Mutating an antibody Fv against a TfoX N-terminal domain protein

The target's only tryptophan sits in a helix among lysines and an arginine, marking a strongly charged stretch of the site. The target is a TfoX N-terminal domain-containing protein from Pseudomonadota, and the binder is an antibody Fv. Every structure and outcome here was computed, and none was measured.

Target sequence: MPYDEKLAARIRALLSDVKDVSERKMMGGVCFMVQDRMCCSASGKGGMLVRVGPDAQRLASSEPHVTPMQMGARTMKDFVRVTAEGYRTDAALKKWIKRGLDFVAAMPSKPPARKRASAKAAPKRVPMAR

Starting Fv: VH: QVQLQQSGTELVMPGASVKMSCKASGYTFTRNVIHWVKQRPGQGLEWIGSIYTYINLTSHNEKFKGKATLTVDESSSTAYMQLSSLTSEDSAVYFCSRGFISFSDKDYWGQGTSVTVSS VL: DIVLTQSPAILSVSPGERVSFSCRASQNVYYFLHWYQQRTNESPRLIIKYFKLRESGIPSRFSGSGSGTDFTLSINSVESEDIADYYCQQSEDDPYTFGGGTKLELK

The predicted pose of the binder on its target:
Amino acid sequence: MPYDEKLAARIRALLSDVKDVSERKMMGGVCFMVQDRMCCSASGKGGMLVRVGPDAQRLASSEPHVTPMQMGARTMKDFVRVTAEGYRTDAALKKWIKRGLDFVAAMPSKPPARKRASAKAAPKRVPMAR
Amino acid sequence: QVQLQQSGTELVMPGASVKMSCKASGYTFTRNVIHWVKQRPGQGLEWIGSIYTYINLTSHNEKFKGKATLTVDESSSTAYMQLSSLTSEDSAVYFCSRGFISFSDKDYWGQGTSVTVSS
Amino acid sequence: DIVLTQSPAILSVSPGERVSFSCRASQNVYYFLHWYQQRTNESPRLIIKYFKLRESGIPSRFSGSGSGTDFTLSINSVESEDIADYYCQQSEDDPYTFGGGTKLELK
Repeated sequence: MPYDEKLAARIRALLSDVKDVSERKMMGGVCFMVQDRMCCSASGKGGMLVRVGPDAQRLASSEPHVTPMQMGARTMKDFVRVTAEGYRTDAALKKWIKRGLDFVAAMPSKPPARKRASAKAAPKRVPMAR
Repeated sequence: QVQLQQSGTELVMPGASVKMSCKASGYTFTRNVIHWVKQRPGQGLEWIGSIYTYINLTSHNEKFKGKATLTVDESSSTAYMQLSSLTSEDSAVYFCSRGFISFSDKDYWGQGTSVTVSS
Repeated sequence: DIVLTQSPAILSVSPGERVSFSCRASQNVYYFLHWYQQRTNESPRLIIKYFKLRESGIPSRFSGSGSGTDFTLSINSVESEDIADYYCQQSEDDPYTFGGGTKLELK
């Protein structure tokens, strides 16, 4: 399934002044990374994924247009899926992006043992696929 | 252990400006959001704005836009708030906080900076 | 702006009693409602996040409940260290706002 390219463009515009943002294609969608942490994405399975943390994720059913993110039978503990109606207006989209930024920016320093191959290739901004 | 040390008490004239600091120390001054909160005597708490350290982003309560300017010096791990055109309404204790709305671990607060605008 | 109305302004109780703090929002804040404690001459601290989730290190006597616009903080057996002002705060929409507070005191 192709992701919503207009959504990706809107997210990119909202993040244009944010430092250390990169894009990665993942699972048919575009993931927006902030300081090497996934913040949100235009999902290849529909809608928008937003990293809100495990507490907000468990409470997502109390908010309209929002469901926990599923990968098979597993619920991804940090993420929610927002349907197109939930981000239709610029105000609604900005609110979701702020929630993602707030969580990612508030995440604690990584323990040394958690370091992935941190010699990642030179940071790059991955353009949206057509 | 994370500590937020705020600058000392300010006694200032109406119309002046004041710039206060919030210095983070400990291993955990990393990627953070620093929030500023106003508390007038007997009047509770009011969110002023937030600055996202290291990602060059600020957010303001519209009420304080133009009144409060938020900046950060990453090399010294210090956040700043400047209040301009001071009036008696600006007399308050101002707190900085990391994790104030926090969603990941623990909130940390500075001890507060008392500002008194003399009449 | 979302207005949070806390009642009552003052709660006077004896040690060991159960106490409840009310917070009412002017519009639906879903689960984006949080509770803070501020002891005299201290900074605030978060005690309950997302209306019902106790923060790490907060005693189990504290609990939160509610939904949408009507929220409650409870202490099931008040101790002397609980004497403080209590504030609710919402993060559903900008600007983030606080309630006016409820002072807890011992008789």

Numbering runs sequentially along each chain. Antibody residues are marked heavy or light, and all others belong to the target. Each round began from the parent sequence, the best design up to that point.

Round 1 paired heavy Y52L with light D93L and came out far behind in the prediction. Heavy Y52 had rested against L101, D102 and A105, hydrogen bonding to D102, while light D93 formed a salt bridge with K95. Leucine can make neither polar interaction, but the variant could not be placed reliably, so the cause stayed uncertain.

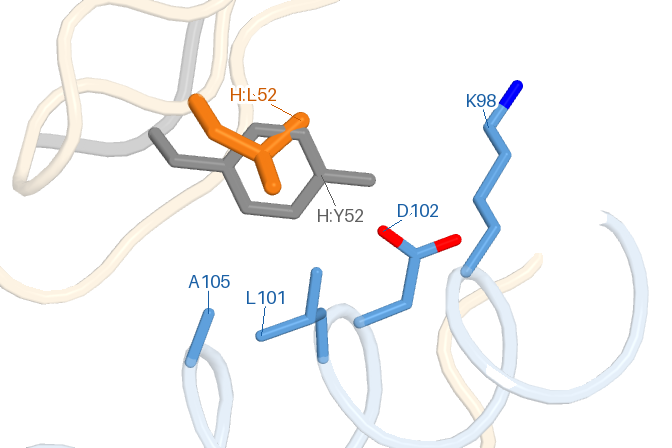
Heavy Y52L is shown near K98, L101, D102 and A105, with the old side chain gray, the new one orange and target residues blue. Each close-up shows one of several predicted models, with close polar atoms joined by dashes; only those that persist from model to model count as bonds in the text.

In round 2, heavy N32Y and heavy Y52N gave a large predicted loss. No dependable pose emerged. Heavy N32 had shared a backbone hydrogen bond with A105, which a bulky tyrosine might disturb, and asparagine was probably too short to replace heavy Y52.

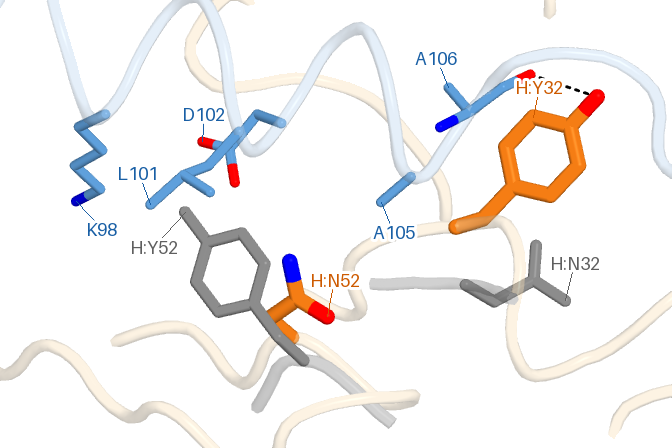
Heavy Y52N and heavy N32Y are shown with K98, L101, D102, A105 and A106.

Round 3 combined heavy S104G with light L53T and scored far below the parent sequence. Heavy S104 had only grazed target F103, light L53 had leaned on D55, and neither replacement held a contact. Lost packing or a more flexible CDR-H3 could have been responsible.

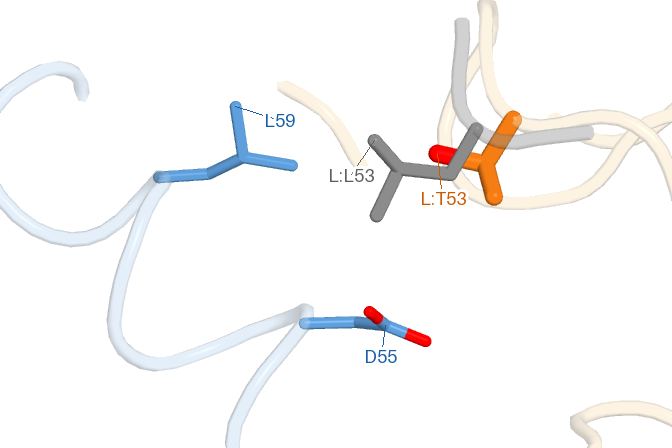
Light L53T is shown with D55 and L59.

Heavy G99E, alone in round 4, fell far behind in the prediction. This CDR-H3 glycine had made no lasting target contact, and the variant had no trustworthy pose, so contacts offered no explanation. Perhaps glutamate crowded the loop or brought negative charge too near D102.

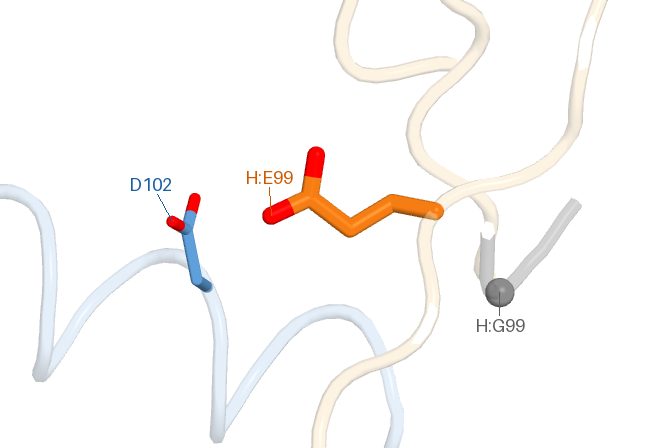
Heavy G99E is shown with D102.

Round 5 introduced heavy Y54R and light Y31K, for a large predicted loss. Heavy Y54 had merely brushed K19, D20 and Q35, whereas light Y31 had covered A56, L59 and A60 and hydrogen bonded to E63. That made the light chain mutation the likelier cause, though the variant's placement was too uncertain to check.

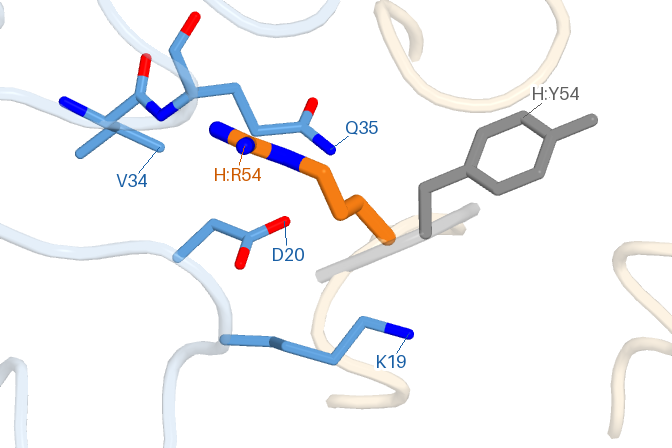
Heavy Y54R is laid onto the earlier design's pose, beside K19, D20, V34 and Q35.

With light Y50V, round 6 scored far below the parent sequence. The CDR-L2 tyrosine had spanned D55, A56 and L59, and valine reached only L59. New contacts between heavy Y54 and A105 did not compensate, suggesting that the helix carrying L59 needs a broad side chain against it.

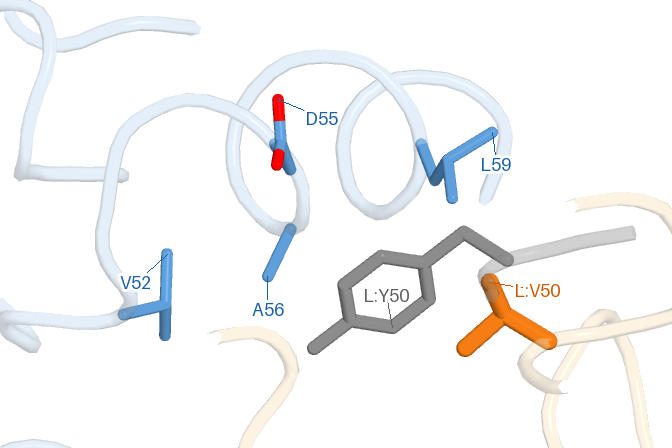
Light Y50V is shown with V52, D55, A56 and L59.

Round 7, light Y31M with light Y50Q, came out far behind in the prediction. Both rings that had covered A56 and L59 were gone, and no reliable pose was found. Flexible side chains were presumably poor substitutes for those flat surfaces.

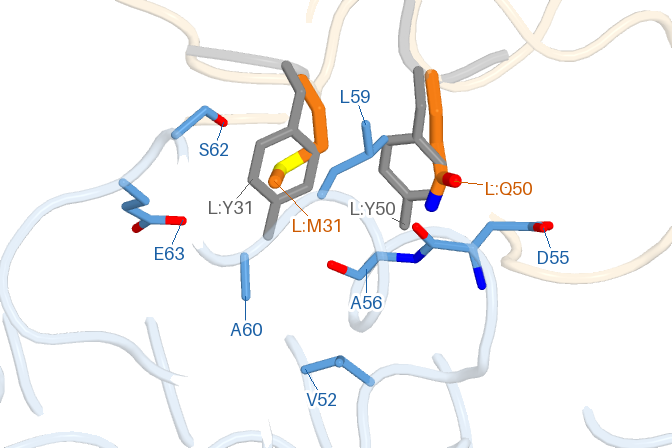
Light Y31M and light Y50Q are laid onto the earlier design's pose, near D55, A56, L59, A60 and E63.

Round 8, light F32Y, brought a predicted gain and became the parent sequence. The CDR-L1 phenylalanine had lain against R99. Tyrosine contacted both R99 and E63 and hydrogen bonded to each, while light E92 gained a backbone hydrogen bond to R99. The added hydroxyl apparently suited a ring sitting between two charged side chains.

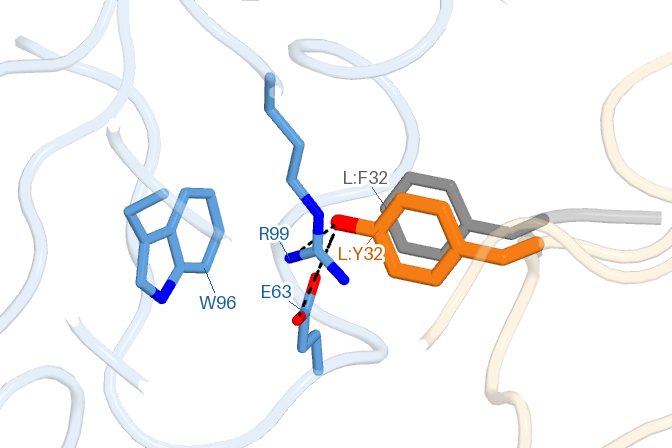
Light F32Y is shown with E63, W96 and R99.

Heavy S102P in round 9 scored about level with the parent sequence and was not kept. Proline gave up the serine's contact with D102, and light Y50 lost A56. Meanwhile heavy S59 gained a hydrogen bond to K98, and heavy F103 settled against target D102 and F103. These shifts may have cancelled out.

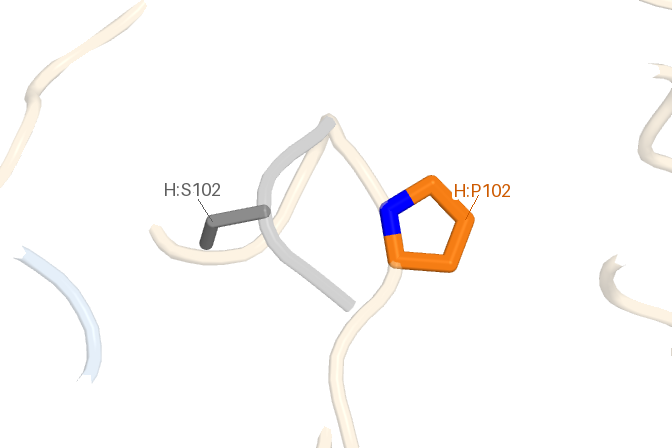
Heavy S102P is shown with the old binder laid onto the new pose and no target residue near enough to draw.

Round 10 joined light Y31G to light L53T, and the result was a predicted loss. Glycine surrendered the tyrosine's hydrogen bonds to E63 and the A56 backbone and scarcely reached L59, while threonine only skimmed D55. Light Y32 picked up contact with L59, evidently too little to offset two smaller side chains.

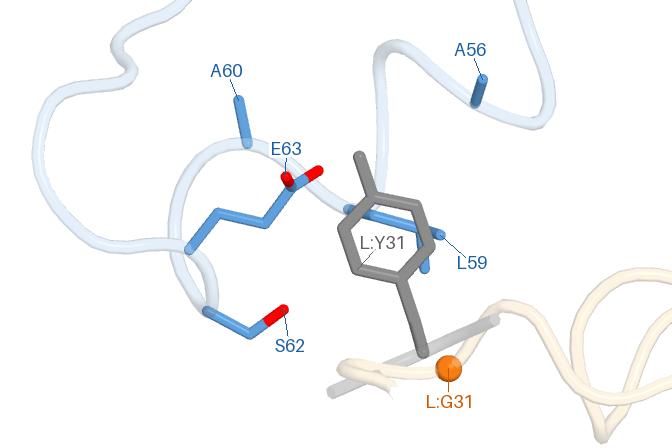
Light Y31G is shown with A56, L59, A60, S62 and E63.

In round 11, heavy Y52V and light Y96L scored far below the parent sequence. Valine lost the packing against L101 and the hydrogen bond to D102, retaining only glancing contacts. Leucine lost the hydrogen bond and packing that light Y96 had made with K98. Both mutations loosened the modelled hold on one helix, so neither could be blamed alone.

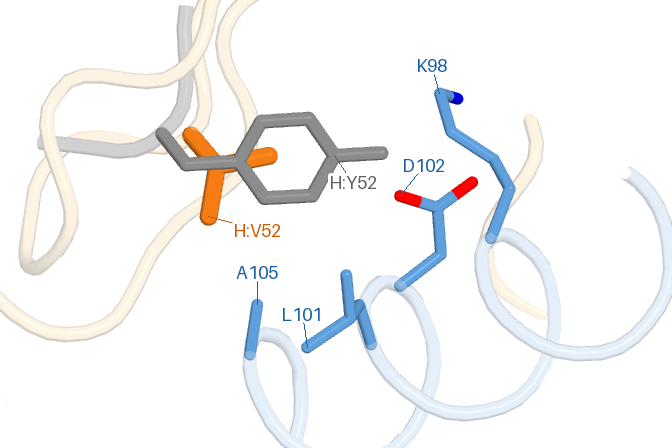
Heavy Y52V is shown with K98, L101, D102 and A105.

Light Y31R, in round 12, came out behind in the prediction. Arginine formed a salt bridge with E63, hydrogen bonded to the backbones of A56 and L59, and still lay against L59, but lost the tyrosine's packing on A56. The ring's shape and rigidity seemed to be worth more than a complementary charge.

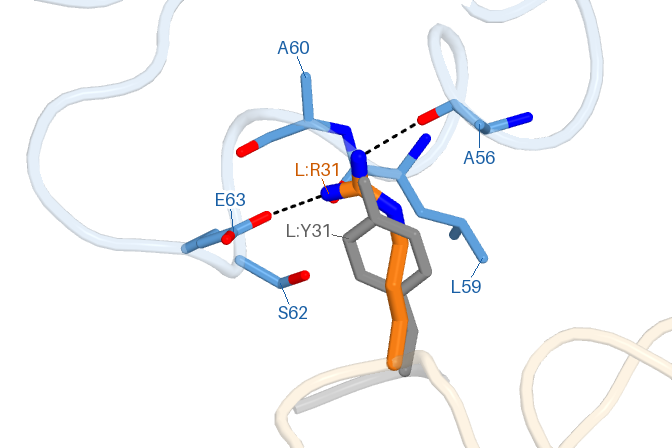
Light Y31R is shown with A56, L59, A60, S62 and E63.

Round 13 combined heavy Y54R with light Y96F, left the prediction essentially unchanged, and was not carried forward. Arginine rested against Q35 as tyrosine had, while phenylalanine lost the hydrogen bond to K98 and hardly touched it. That bond therefore looked dispensable, and the tolerance of heavy Y54R again pointed to light Y31K in round 5.

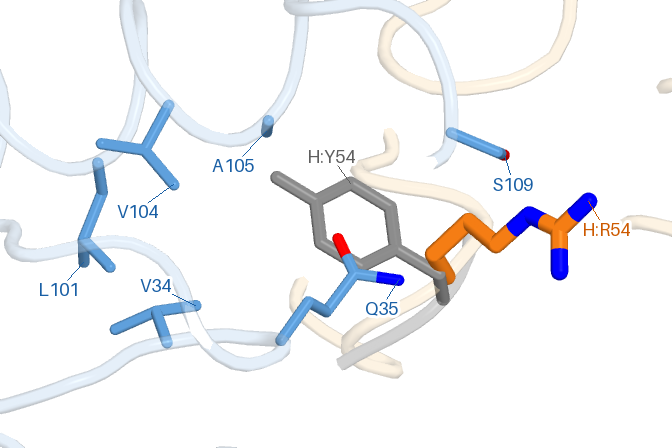
Heavy Y54R is shown with V34, Q35, L101, V104, A105 and S109.

Heavy I55T and light Y32F produced a large predicted loss in round 14. Threonine kept V18 but lost V34 and the backbone hydrogen bond with K19. Phenylalanine still touched E63 and R99 without hydrogen bonding to them, and light E92 lost its backbone bond to R99. Heavy Y54 gained contacts with V34 and L101. Undoing round 8 probably explained part of the loss.

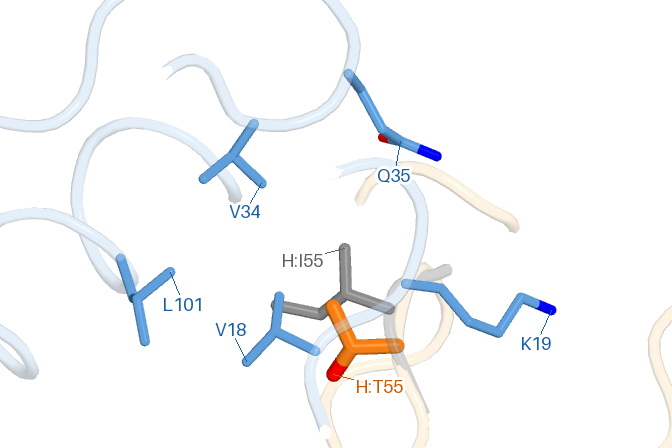
Heavy I55T is shown with V18, K19, V34, Q35 and L101.

Heavy I55H and heavy I101P scored above the parent sequence in round 15, and both were carried forward. Histidine kept V18, traded V34 for packing against K19 and Q35, and hydrogen bonded to the K19 backbone. Nearby, heavy Y54 gained packing and a backbone hydrogen bond with K19, and heavy L57 reached D17. Heavy I101 had only grazed D102, and proline made no persistent contact. A better seated CDR-H2 was a plausible reason, but proline might also have stiffened CDR-H3.

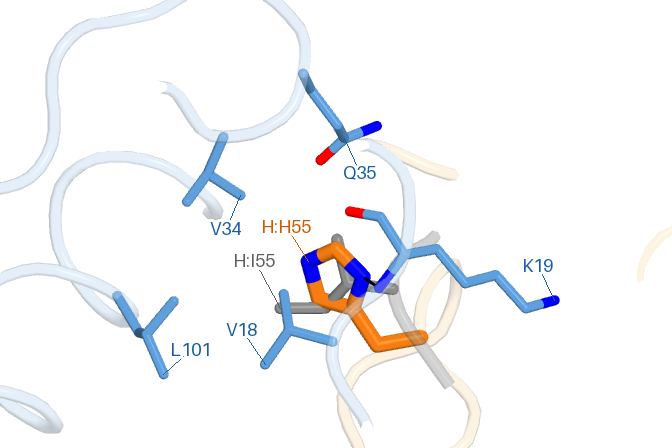
Heavy I55H is shown with V18, K19, V34, Q35 and L101.

Round 16, heavy T30Q with heavy Y54Q, came out behind in the prediction. Heavy position 30 brushed Q35 with either side chain. Heavy Q54 hydrogen bonded to Q35 but abandoned the tyrosine's contacts with K19 and D20, and heavy L57 lost D17 and V18. Retreat from that target loop was the likely cost.

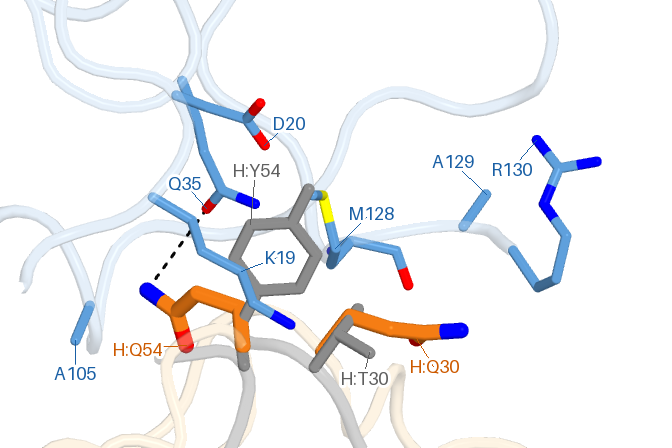
Heavy Y54Q and heavy T30Q are shown with target residues including K19, D20, Q35 and A105.

The best design was that of round 15, carrying light F32Y, heavy I55H and heavy I101P. It came out far ahead of the start in the prediction, with a confidently modelled interface.

Final Fv: VH: QVQLQQSGTELVMPGASVKMSCKASGYTFTRNVIHWVKQRPGQGLEWIGSIYTYHNLTSHNEKFKGKATLTVDESSSTAYMQLSSLTSEDSAVYFCSRGFPSFSDKDYWGQGTSVTVSS VL: DIVLTQSPAILSVSPGERVSFSCRASQNVYYYLHWYQQRTNESPRLIIKYFKLRESGIPSRFSGSGSGTDFTLSINSVESEDIADYYCQQSEDDPYTFGGGTKLELK

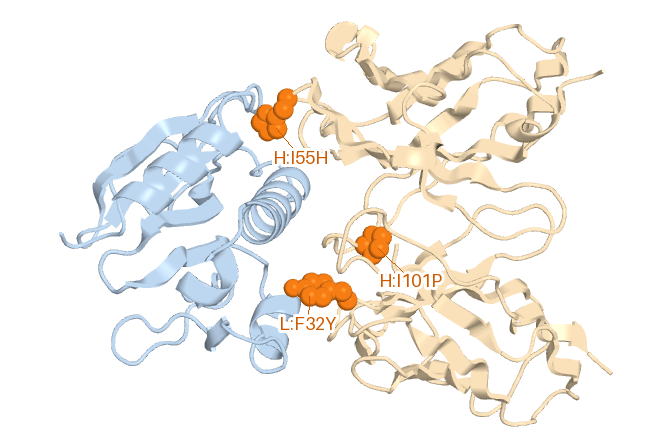
The final complex is shown with the target pale blue, the binder pale orange and the side chains that differ from the start as orange spheres.

Against this target, the predictions favored tyrosines at light 31 and light 50 to cover the helix from D55 to L59, and another at light 32 to hydrogen bond with E63 and R99. On the helix bearing R99, they favored heavy Y52 against L101 and D102, although it was never mutated alone. Acidic light E92 and light D93 paired with the positive patch of K95 and R99, and light 96 appeared to accept phenylalanine as well as tyrosine. Along the loop from D17 to D20, the preferred arrangement was heavy Y54, heavy H55 and heavy L57, accompanied by proline at heavy 101. The predictions argued against putting glutamate at heavy 99, trading light Y31 for a positive charge, or replacing the helix-facing rings with small or flexible side chains.